The target was a NADAR family protein: MDTTETTETKAAATAQARSAGPADGPRSVAELTAAAARGERLKYVYFWGHQPPRGGGGVGASCFSQWWPSPFSVDGTVYATAEHWMMAGKARLFGDAEAEARAIAATHPKQAKDAGRSVRGFDDELWRRHRFDLVVEGSVHKFAQDPELCAYLLGTGDRVLVEASPLDRIWGIGLAADDEAAQDPARWRGLNLLGFALMEARQRLAETGQGAGAAGSAR

The starting nanobody, numbered sequentially along its chain, was: QVQLVESGGGLVQPGGSLRLSCAASGFNFRMFIINWVRQPPGKGLEWVSGINIDGNSKTYADSVEGRFTIIRDNDKKMVYLQMTSLKTEDTAVYYCARYSGEDDVDGFAHEGQGTQVTVSS

Structure prediction before any mutation:
Amino acid sequence: MDTTETTETKAAATAQARSAGPADGPRSVAELTAAAARGERLKYVYFWGHQPPRGGGGVGASCFSQWWPSPFSVDGTVYATAEHWMMAGKARLFGDAEAEARAIAATHPKQAKDAGRSVRGFDDELWRRHRFDLVVEGSVHKFAQDPELCAYLLGTGDRVLVEASPLDRIWGIGLAADDEAAQDPARWRGLNLLGFALMEARQRLAETGQGAGAAGSAR
Amino acid sequence: QVQLVESGGGLVQPGGSLRLSCAASGFNFRMFIINWVRQPPGKGLEWVSGINIDGNSKTYADSVEGRFTIIRDNDKKMVYLQMTSLKTEDTAVYYCARYSGEDDVDGFAHEGQGTQVTVSS
Repeated sequence: MDTTETTETKAAATAQARSAGPADGPRSVAELTAAAARGERLKYVYFWGHQPPRGGGGVGASCFSQWWPSPFSVDGTVYATAEHWMMAGKARLFGDAEAEARAIAATHPKQAKDAGRSVRGFDDELWRRHRFDLVVEGSVHKFAQDPELCAYLLGTGDRVLVEASPLDRIWGIGLAADDEAAQDPARWRGLNLLGFALMEARQRLAETGQGAGAAGSAR
Repeated sequence: QVQLVESGGGLVQPGGSLRLSCAASGFNFRMFIINWVRQPPGKGLEWVSGINIDGNSKTYADSVEGRFTIIRDNDKKMVYLQMTSLKTEDTAVYYCARYSGEDDVDGFAHEGQGTQVTVSS
């Protein structure tokens, strides 16, 4: 485990420039709906679940799940999945060191989720203000640290990533992918925060050249 | 590529002990949660135990807690299951597995052929 500092220094200088440019596409349902109203052609990738592809052959859209087996390291701590990262970050936001330790040490992402549900001092307004950026940060690490995952994410180009979870109205759209309403953002029942966080991570990785280094010549 | 090879099973009487071994290769072992799962005769897979990457957090099914101990050795890329006070209902093929499944523990899959444990008078 070495040397992210030196690599980040040379690659990061351009990406850290304070450009005023907007995101390279919609980052909310409202923005998505407005783009559709302007006649922009929107292309979607729907994902749901975290099972590996049954036919083999590597990485598919299931890798976008927070429960995908995608360990990554941040500041010397290994997070076994993006769910472990998110729940540890939630606990840290509210100063619950015991819940943070339980989330990191969880032997399954369900246990990490349970640790996050037990966070003491939880304040929904504070969580709502920070949860999106937390998931963006975790996604950048997750996809930067696995060349196949990074290549898959970058390979989605400018497509809108959509978590077609029938039960999740915060991170997903509250609809299955085969529901006709899933094709019309104005009819979505959820915020799709995971989809938009992945799109933000995709843009950051593309702008820093970090994904190209990880996917192409790997360093 | 990914390989998990189980060994150490056998025939033992009730109350006996066995130690199962799992040798891993083909992936970054230190970064993965490892589980033991088992398949009793004529039944589906059931989760037995899990261990986090550092080995400092261990979880057990209610039916084996207090009798089984999961251990990992990251330097040797090994996971073990120390079984004591064995019962006839512990008879099963035992597999080690990386977390690779669904949103709960029932979705585990296995990569190896497993090792048979038979507890019988």

All structures and effects on binding described here were computed, not measured.

The first mutant, S57T, altered a binder serine that lay against target Ala105 and hydrogen-bonded to its backbone. The mutation compromised predicted affinity. No reliable binding pose emerged, perhaps because threonine's extra methyl group fitted poorly so close to the target backbone.

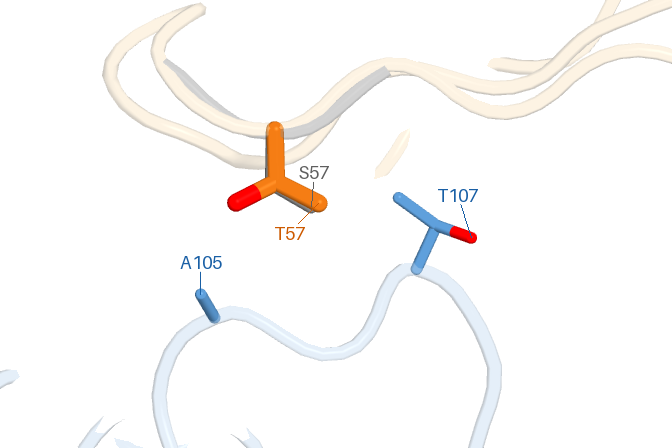
S57T overlaid on the earlier pose, with the old side chain in gray, the new one in orange and target Ala105 and Thr107 in blue. Dashes in these pictures mark polar contacts in a single prediction; the text goes by what most predictions agree on, which may be fewer bonds.

G50T added a side chain where the binder's glycine had only grazed target Thr107. Bearing this replacement, the binder was predicted to bind less strongly. Its placement became uncertain, which may reflect a lack of room for a branched residue.

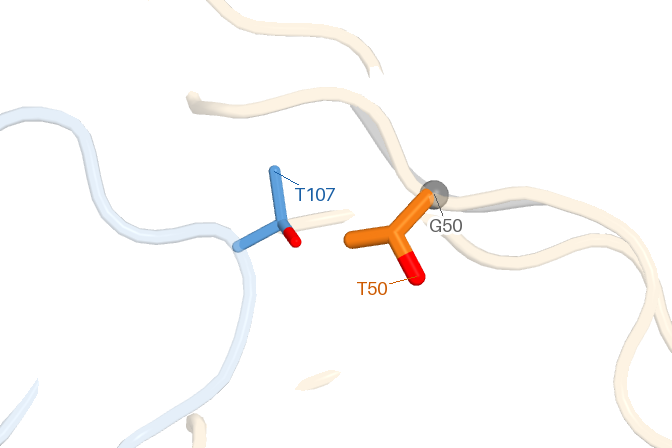
G50T overlaid on the earlier pose, beside target Thr107.

F32I+E102D changed binder Phe32, which rested on target Pro71, and binder Glu102, which hydrogen-bonded to target Gln51 and, through its backbone, His50. With this pair, computed affinity fell. The complex could not be modelled with confidence, and either the lost ring or the shortened acid could have been responsible.

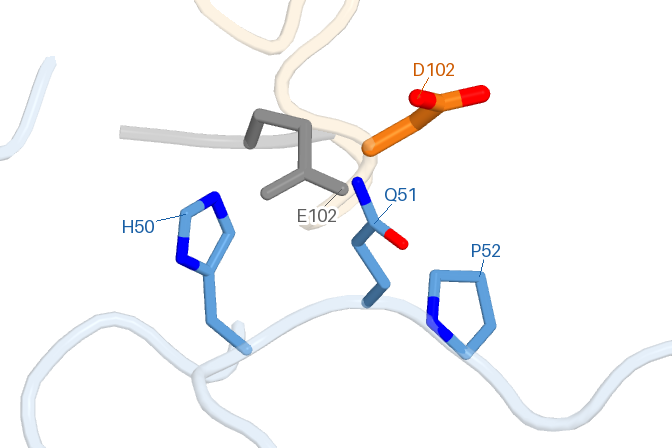
E102D with target His50, Gln51 and Pro52.

I51L+S57G replaced an isoleucine at the edge of target Thr107 and the serine bonded to target Ala105. The double mutation compromised predicted affinity and left no dependable pose. Removal of the serine hydroxyl was a plausible cause, although it was not tested separately.

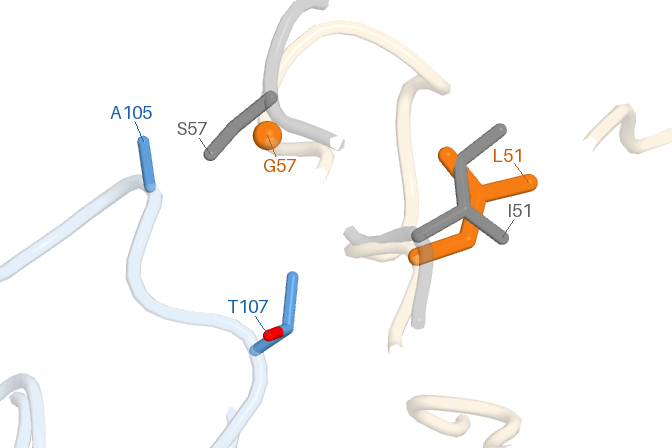
I51L+S57G near target Ala105 and Thr107.

T59H+E102T exchanged the threonine hydrogen-bonded to target Thr107 and the glutamate that engaged target His50 and Gln51. Bearing both replacements, the binder was expected to bind less strongly. Its contacts could not be assigned, but disturbing two polar anchors together may have been costly.

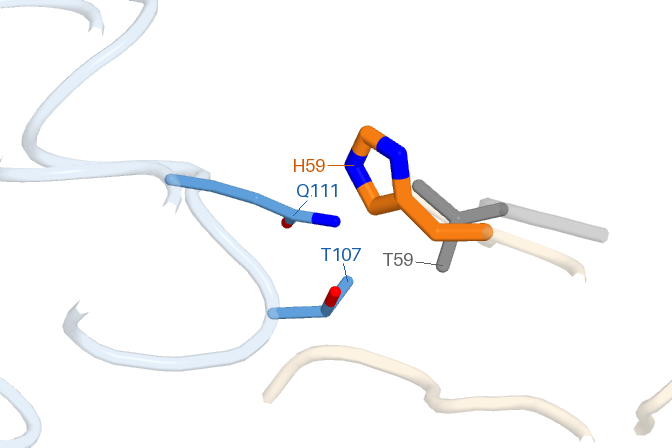
T59H with target Thr107 and Gln111.

M31V+G50T shortened the methionine spanning target Pro71, Phe72 and Val78, and again replaced the glycine near target Thr107. Modelled affinity fell, so the starting design remained the running best. No convincing pose was found, and since G50T had been unfavorable alone, the valine's effect was unclear.

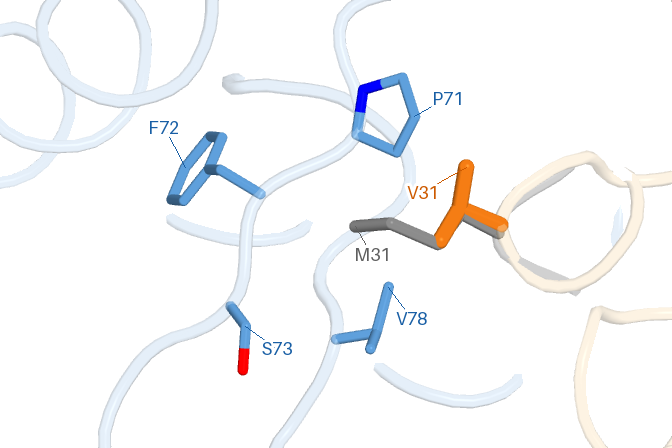
M31V overlaid on the earlier pose, with target Pro71, Phe72, Ser73 and Val78.

I53S put a small polar residue in place of an isoleucine packed against target Val78. The mutation greatly boosted predicted affinity, and this mutant became the running best. Ser53 hardly reached Val78, but the binder shifted so that its Met31 gained target Ser73 and its Phe32 gained target Pro69. Hydrogen bonds were lost from binder Tyr99 to the target's Trp67 backbone and from the binder's Gly101 backbone to target His50. The bulky isoleucine had probably kept its neighbors from settling against the target.

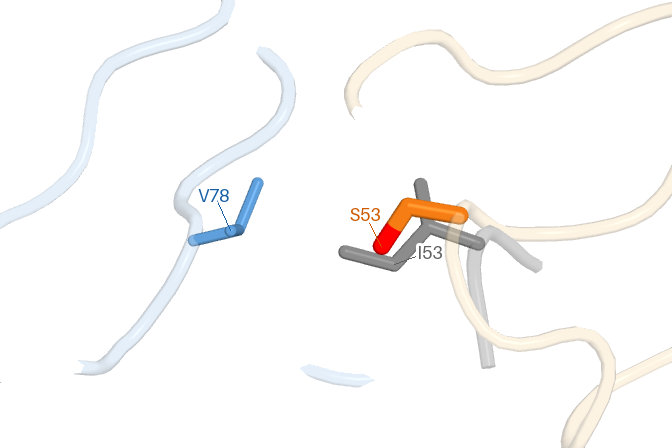
I53S beside target Val78.

On this new background, I33D replaced an isoleucine that sat against target Ala80 and Thr107. Bearing aspartate, the binder was predicted to bind far less strongly and could not be placed reliably. Burying a carboxylate on this uncharged patch would likely have stripped away its water with little compensation.

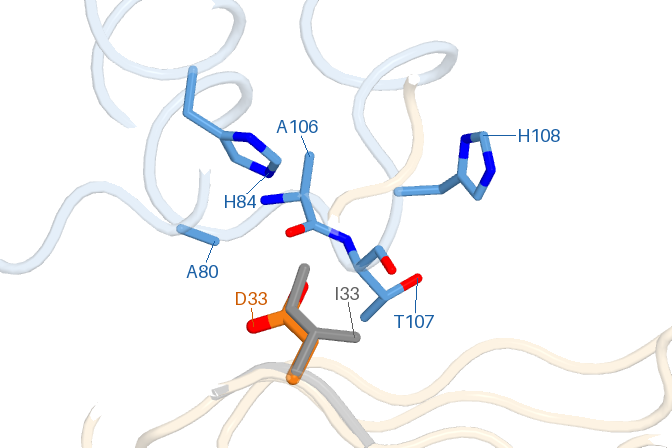
I33D overlaid on the earlier pose, with target Ala80, His84 and Thr107.

S57Y returned to the serine bonded to the backbone of target Ala105. With tyrosine there, computed affinity fell sharply. The ring still touched Ala105, but the hydrogen bond was gone and the pose moved. Binder Met31 lost target Ser73 and binder Thr59 lost its packing against target Thr107, although binder Tyr99 regained its bond to target Trp67. Together with the threonine and glycine mutants, this suggested a need for a hydroxyl on a short, unbranched side chain.

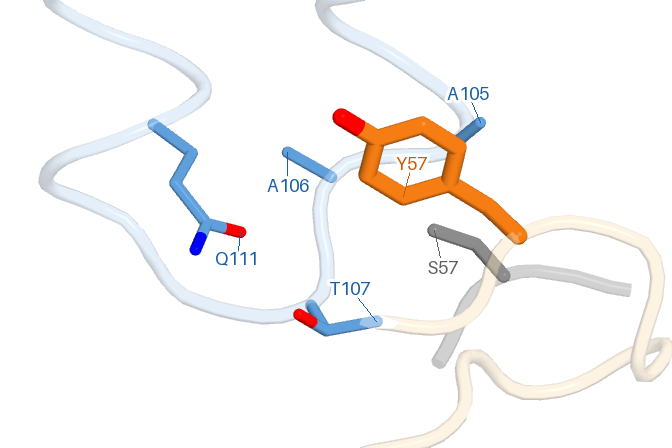
S57Y with target Ala105, Ala106, Thr107 and Gln111.

S53Y+S100G changed two binder serines, one skimming target Val78 and the other hydrogen-bonded to target His108. The pair severely compromised predicted affinity, and no trustworthy pose resulted. Renewed bulk at binder position 53 was a reasonable suspect, though this mutant could not separate the two effects.

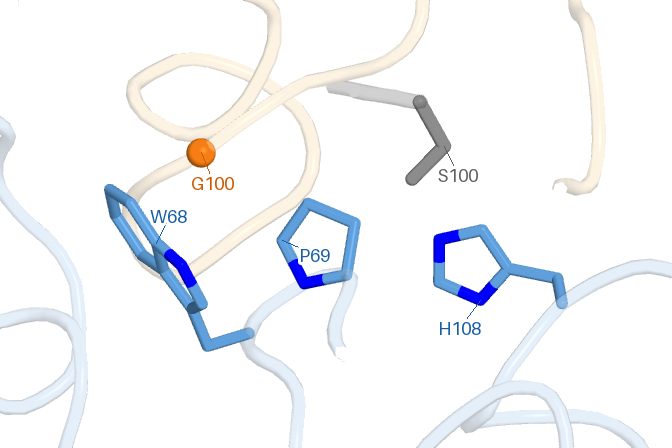
S100G overlaid on the earlier pose, with target Trp68, Pro69 and His108.

N52M+E102D replaced an asparagine bonded to the target's Ala105 backbone and a glutamate that now lay against target His108 and Lys110. Bearing these replacements, the binder was expected to bind much less strongly. Its position was unresolved. Methionine's side chain could not have donated the asparagine's hydrogen bond, but the shorter acid may also have mattered.

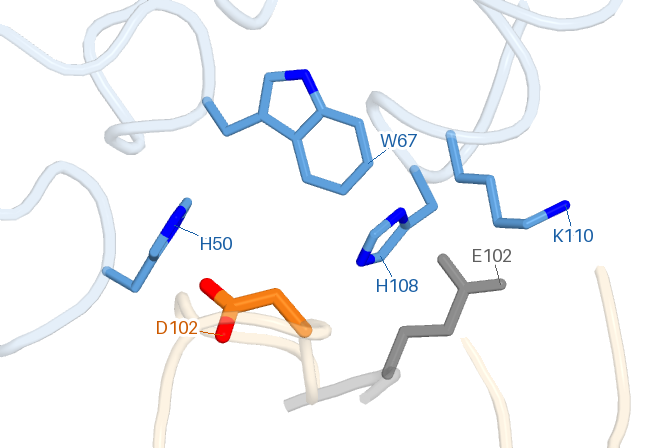
E102D overlaid on the earlier pose, with target His50, Trp67, His108 and Lys110.

S53T+S100I enlarged both the serine near target Val78 and the one bonded to target His108. With this pair, modelled affinity fell steeply. Binder Thr53 brushed target Val78 and Ala80, while binder Ile100 leaned on target His108 and Pro109 without a hydrogen bond. The added branches may have displaced the binder, whose Met31 again lost target Ser73.

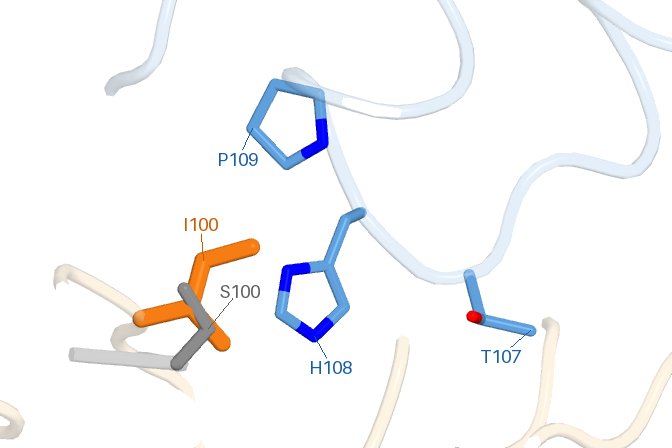
S100I with target Thr107, His108 and Pro109.

F32T+D106N replaced the phenylalanine covering target Pro69 and Pro71 and an aspartate grazing target Gly49 and His50. The double mutation greatly compromised predicted affinity. No pose could be assigned with confidence, possibly because threonine could not cover the prolines as the aromatic ring had.

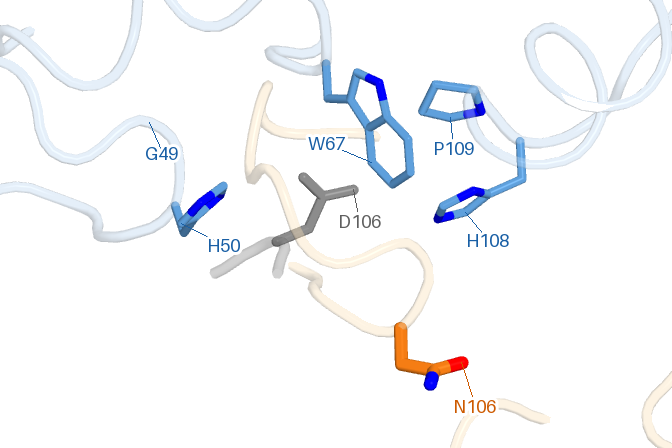
D106N overlaid on the earlier pose, with target Gly49, His50, Trp67 and His108.

I33V+S53P trimmed the isoleucine resting on target Ala80 and Thr107 and replaced the serine near target Val78. Bearing this pair, the binder was predicted to bind far less strongly. Binder Val33 kept only Thr107, and binder Pro53 pressed against Val78. In the shifted pose, binder Met31, Phe32 and Asn52 lost their links to target Ser73, Pro69 and Ala105, respectively. Binder Tyr99 gained target Thr81 and the bond to Trp67, which apparently did not make up for those losses.

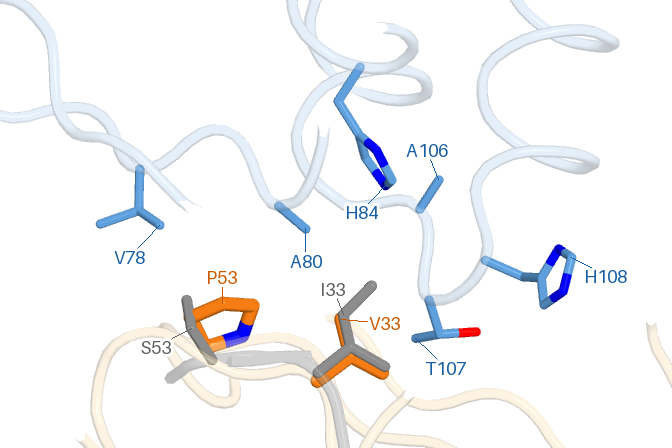
I33V+S53P with target Val78, Ala80 and Thr107.

N56S+E102Y changed an asparagine in marginal contact with target Ala105 and the glutamate lying against target His108 and Lys110. With this pair, computed affinity rose, and both replacements joined I53S in the running best. Binder Ser56 made no persistent contact, whereas Tyr102 packed against target His108. The pose adjusted, bringing binder Tyr99 onto target Pro52 and binder Asp103 onto target Lys110. An aromatic ring plausibly suited the histidine, but its contribution was not isolated.

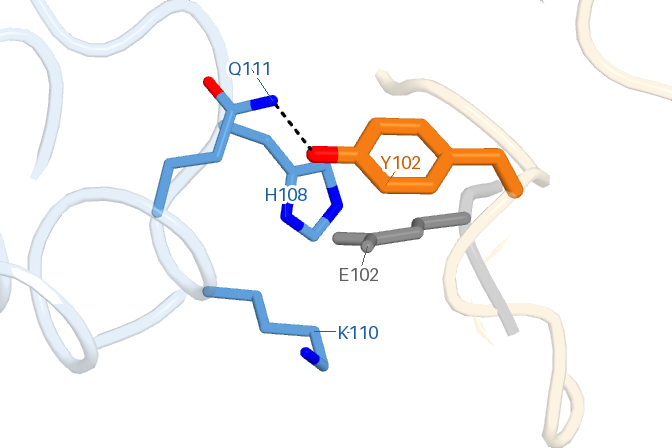
E102Y with target His108, Lys110 and Gln111.

Y99H+S100G replaced the tyrosine touching target Pro52 and Pro69 and the serine hydrogen-bonded to target His108. The double mutation boosted predicted affinity, and the mutant became the running best. Binder His99 kept both prolines and added target Trp68. Binder Tyr102 reached target Lys110 as binder Asp103 left it, and binder Asp104 gained packing and a hydrogen bond with target His108. A smaller ring and a flexible glycine may together have let the loop fit more closely. Glycine's presence here also pointed toward S53Y as the earlier liability, although the background differed.

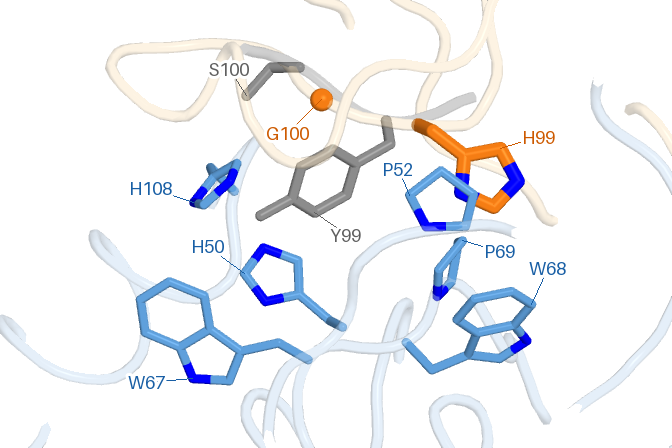
Y99H+S100G with target Pro52, Trp68, Pro69 and His108.

F32T+D106N was then repeated on the running best, where binder Phe32 still covered target Pro69 and Pro71 and binder Asp106 skirted target Gln51 and Pro52. Bearing these replacements, the binder was expected to bind far less strongly. Binder Thr32 scarcely reached Pro71, and binder Asn106 made only glancing contacts from target Trp48 to Gln51. Binder Arg98 moved onto target Pro69, but binder Asp104 lost its bonds to target His50 and His108. Losing the ring may have unseated the binder, though neither replacement was tested alone.

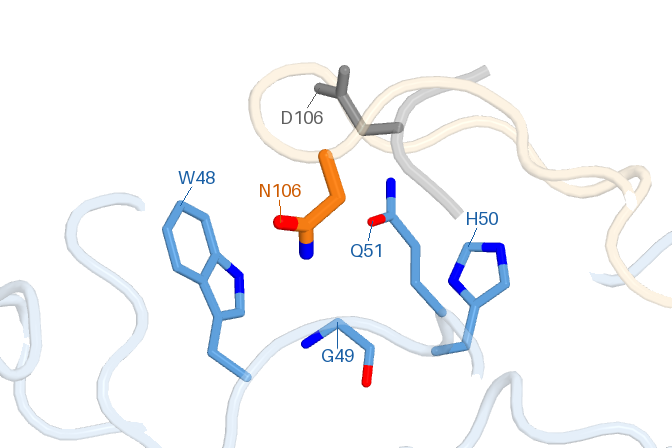
D106N with the old binder overlaid on the new pose, near target Trp48, Gly49, His50 and Gln51.

The best design overall, predicted to bind far more strongly than the start, carried I53S+N56S+Y99H+S100G+E102Y: QVQLVESGGGLVQPGGSLRLSCAASGFNFRMFIINWVRQPPGKGLEWVSGINSDGSSKTYADSVEGRFTIIRDNDKKMVYLQMTSLKTEDTAVYYCARHGGYDDVDGFAHEGQGTQVTVSS

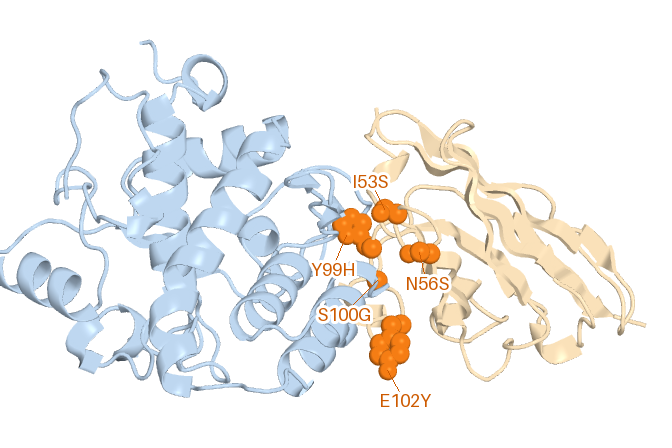
The final complex, with the target pale blue, the binder pale orange and the changed side chains as orange spheres.

The predictions favored hydrophobic binder residues at Met31, Phe32 and Ile33 over target Pro69, Pro71, Val78 and Ala80, and compact hydrogen-bonding residues at binder Asn52, Ser57 and Thr59 against target Ala105 and Thr107. They also favored a small serine at binder position 53, and a binder loop combining His99, Gly100, Tyr102 and Asp104 to engage target His50, Pro52, Trp68 and His108. They disfavored bulk at binder positions 50, 53 and 57, an acid at 33, and combinations that removed the ring at 32.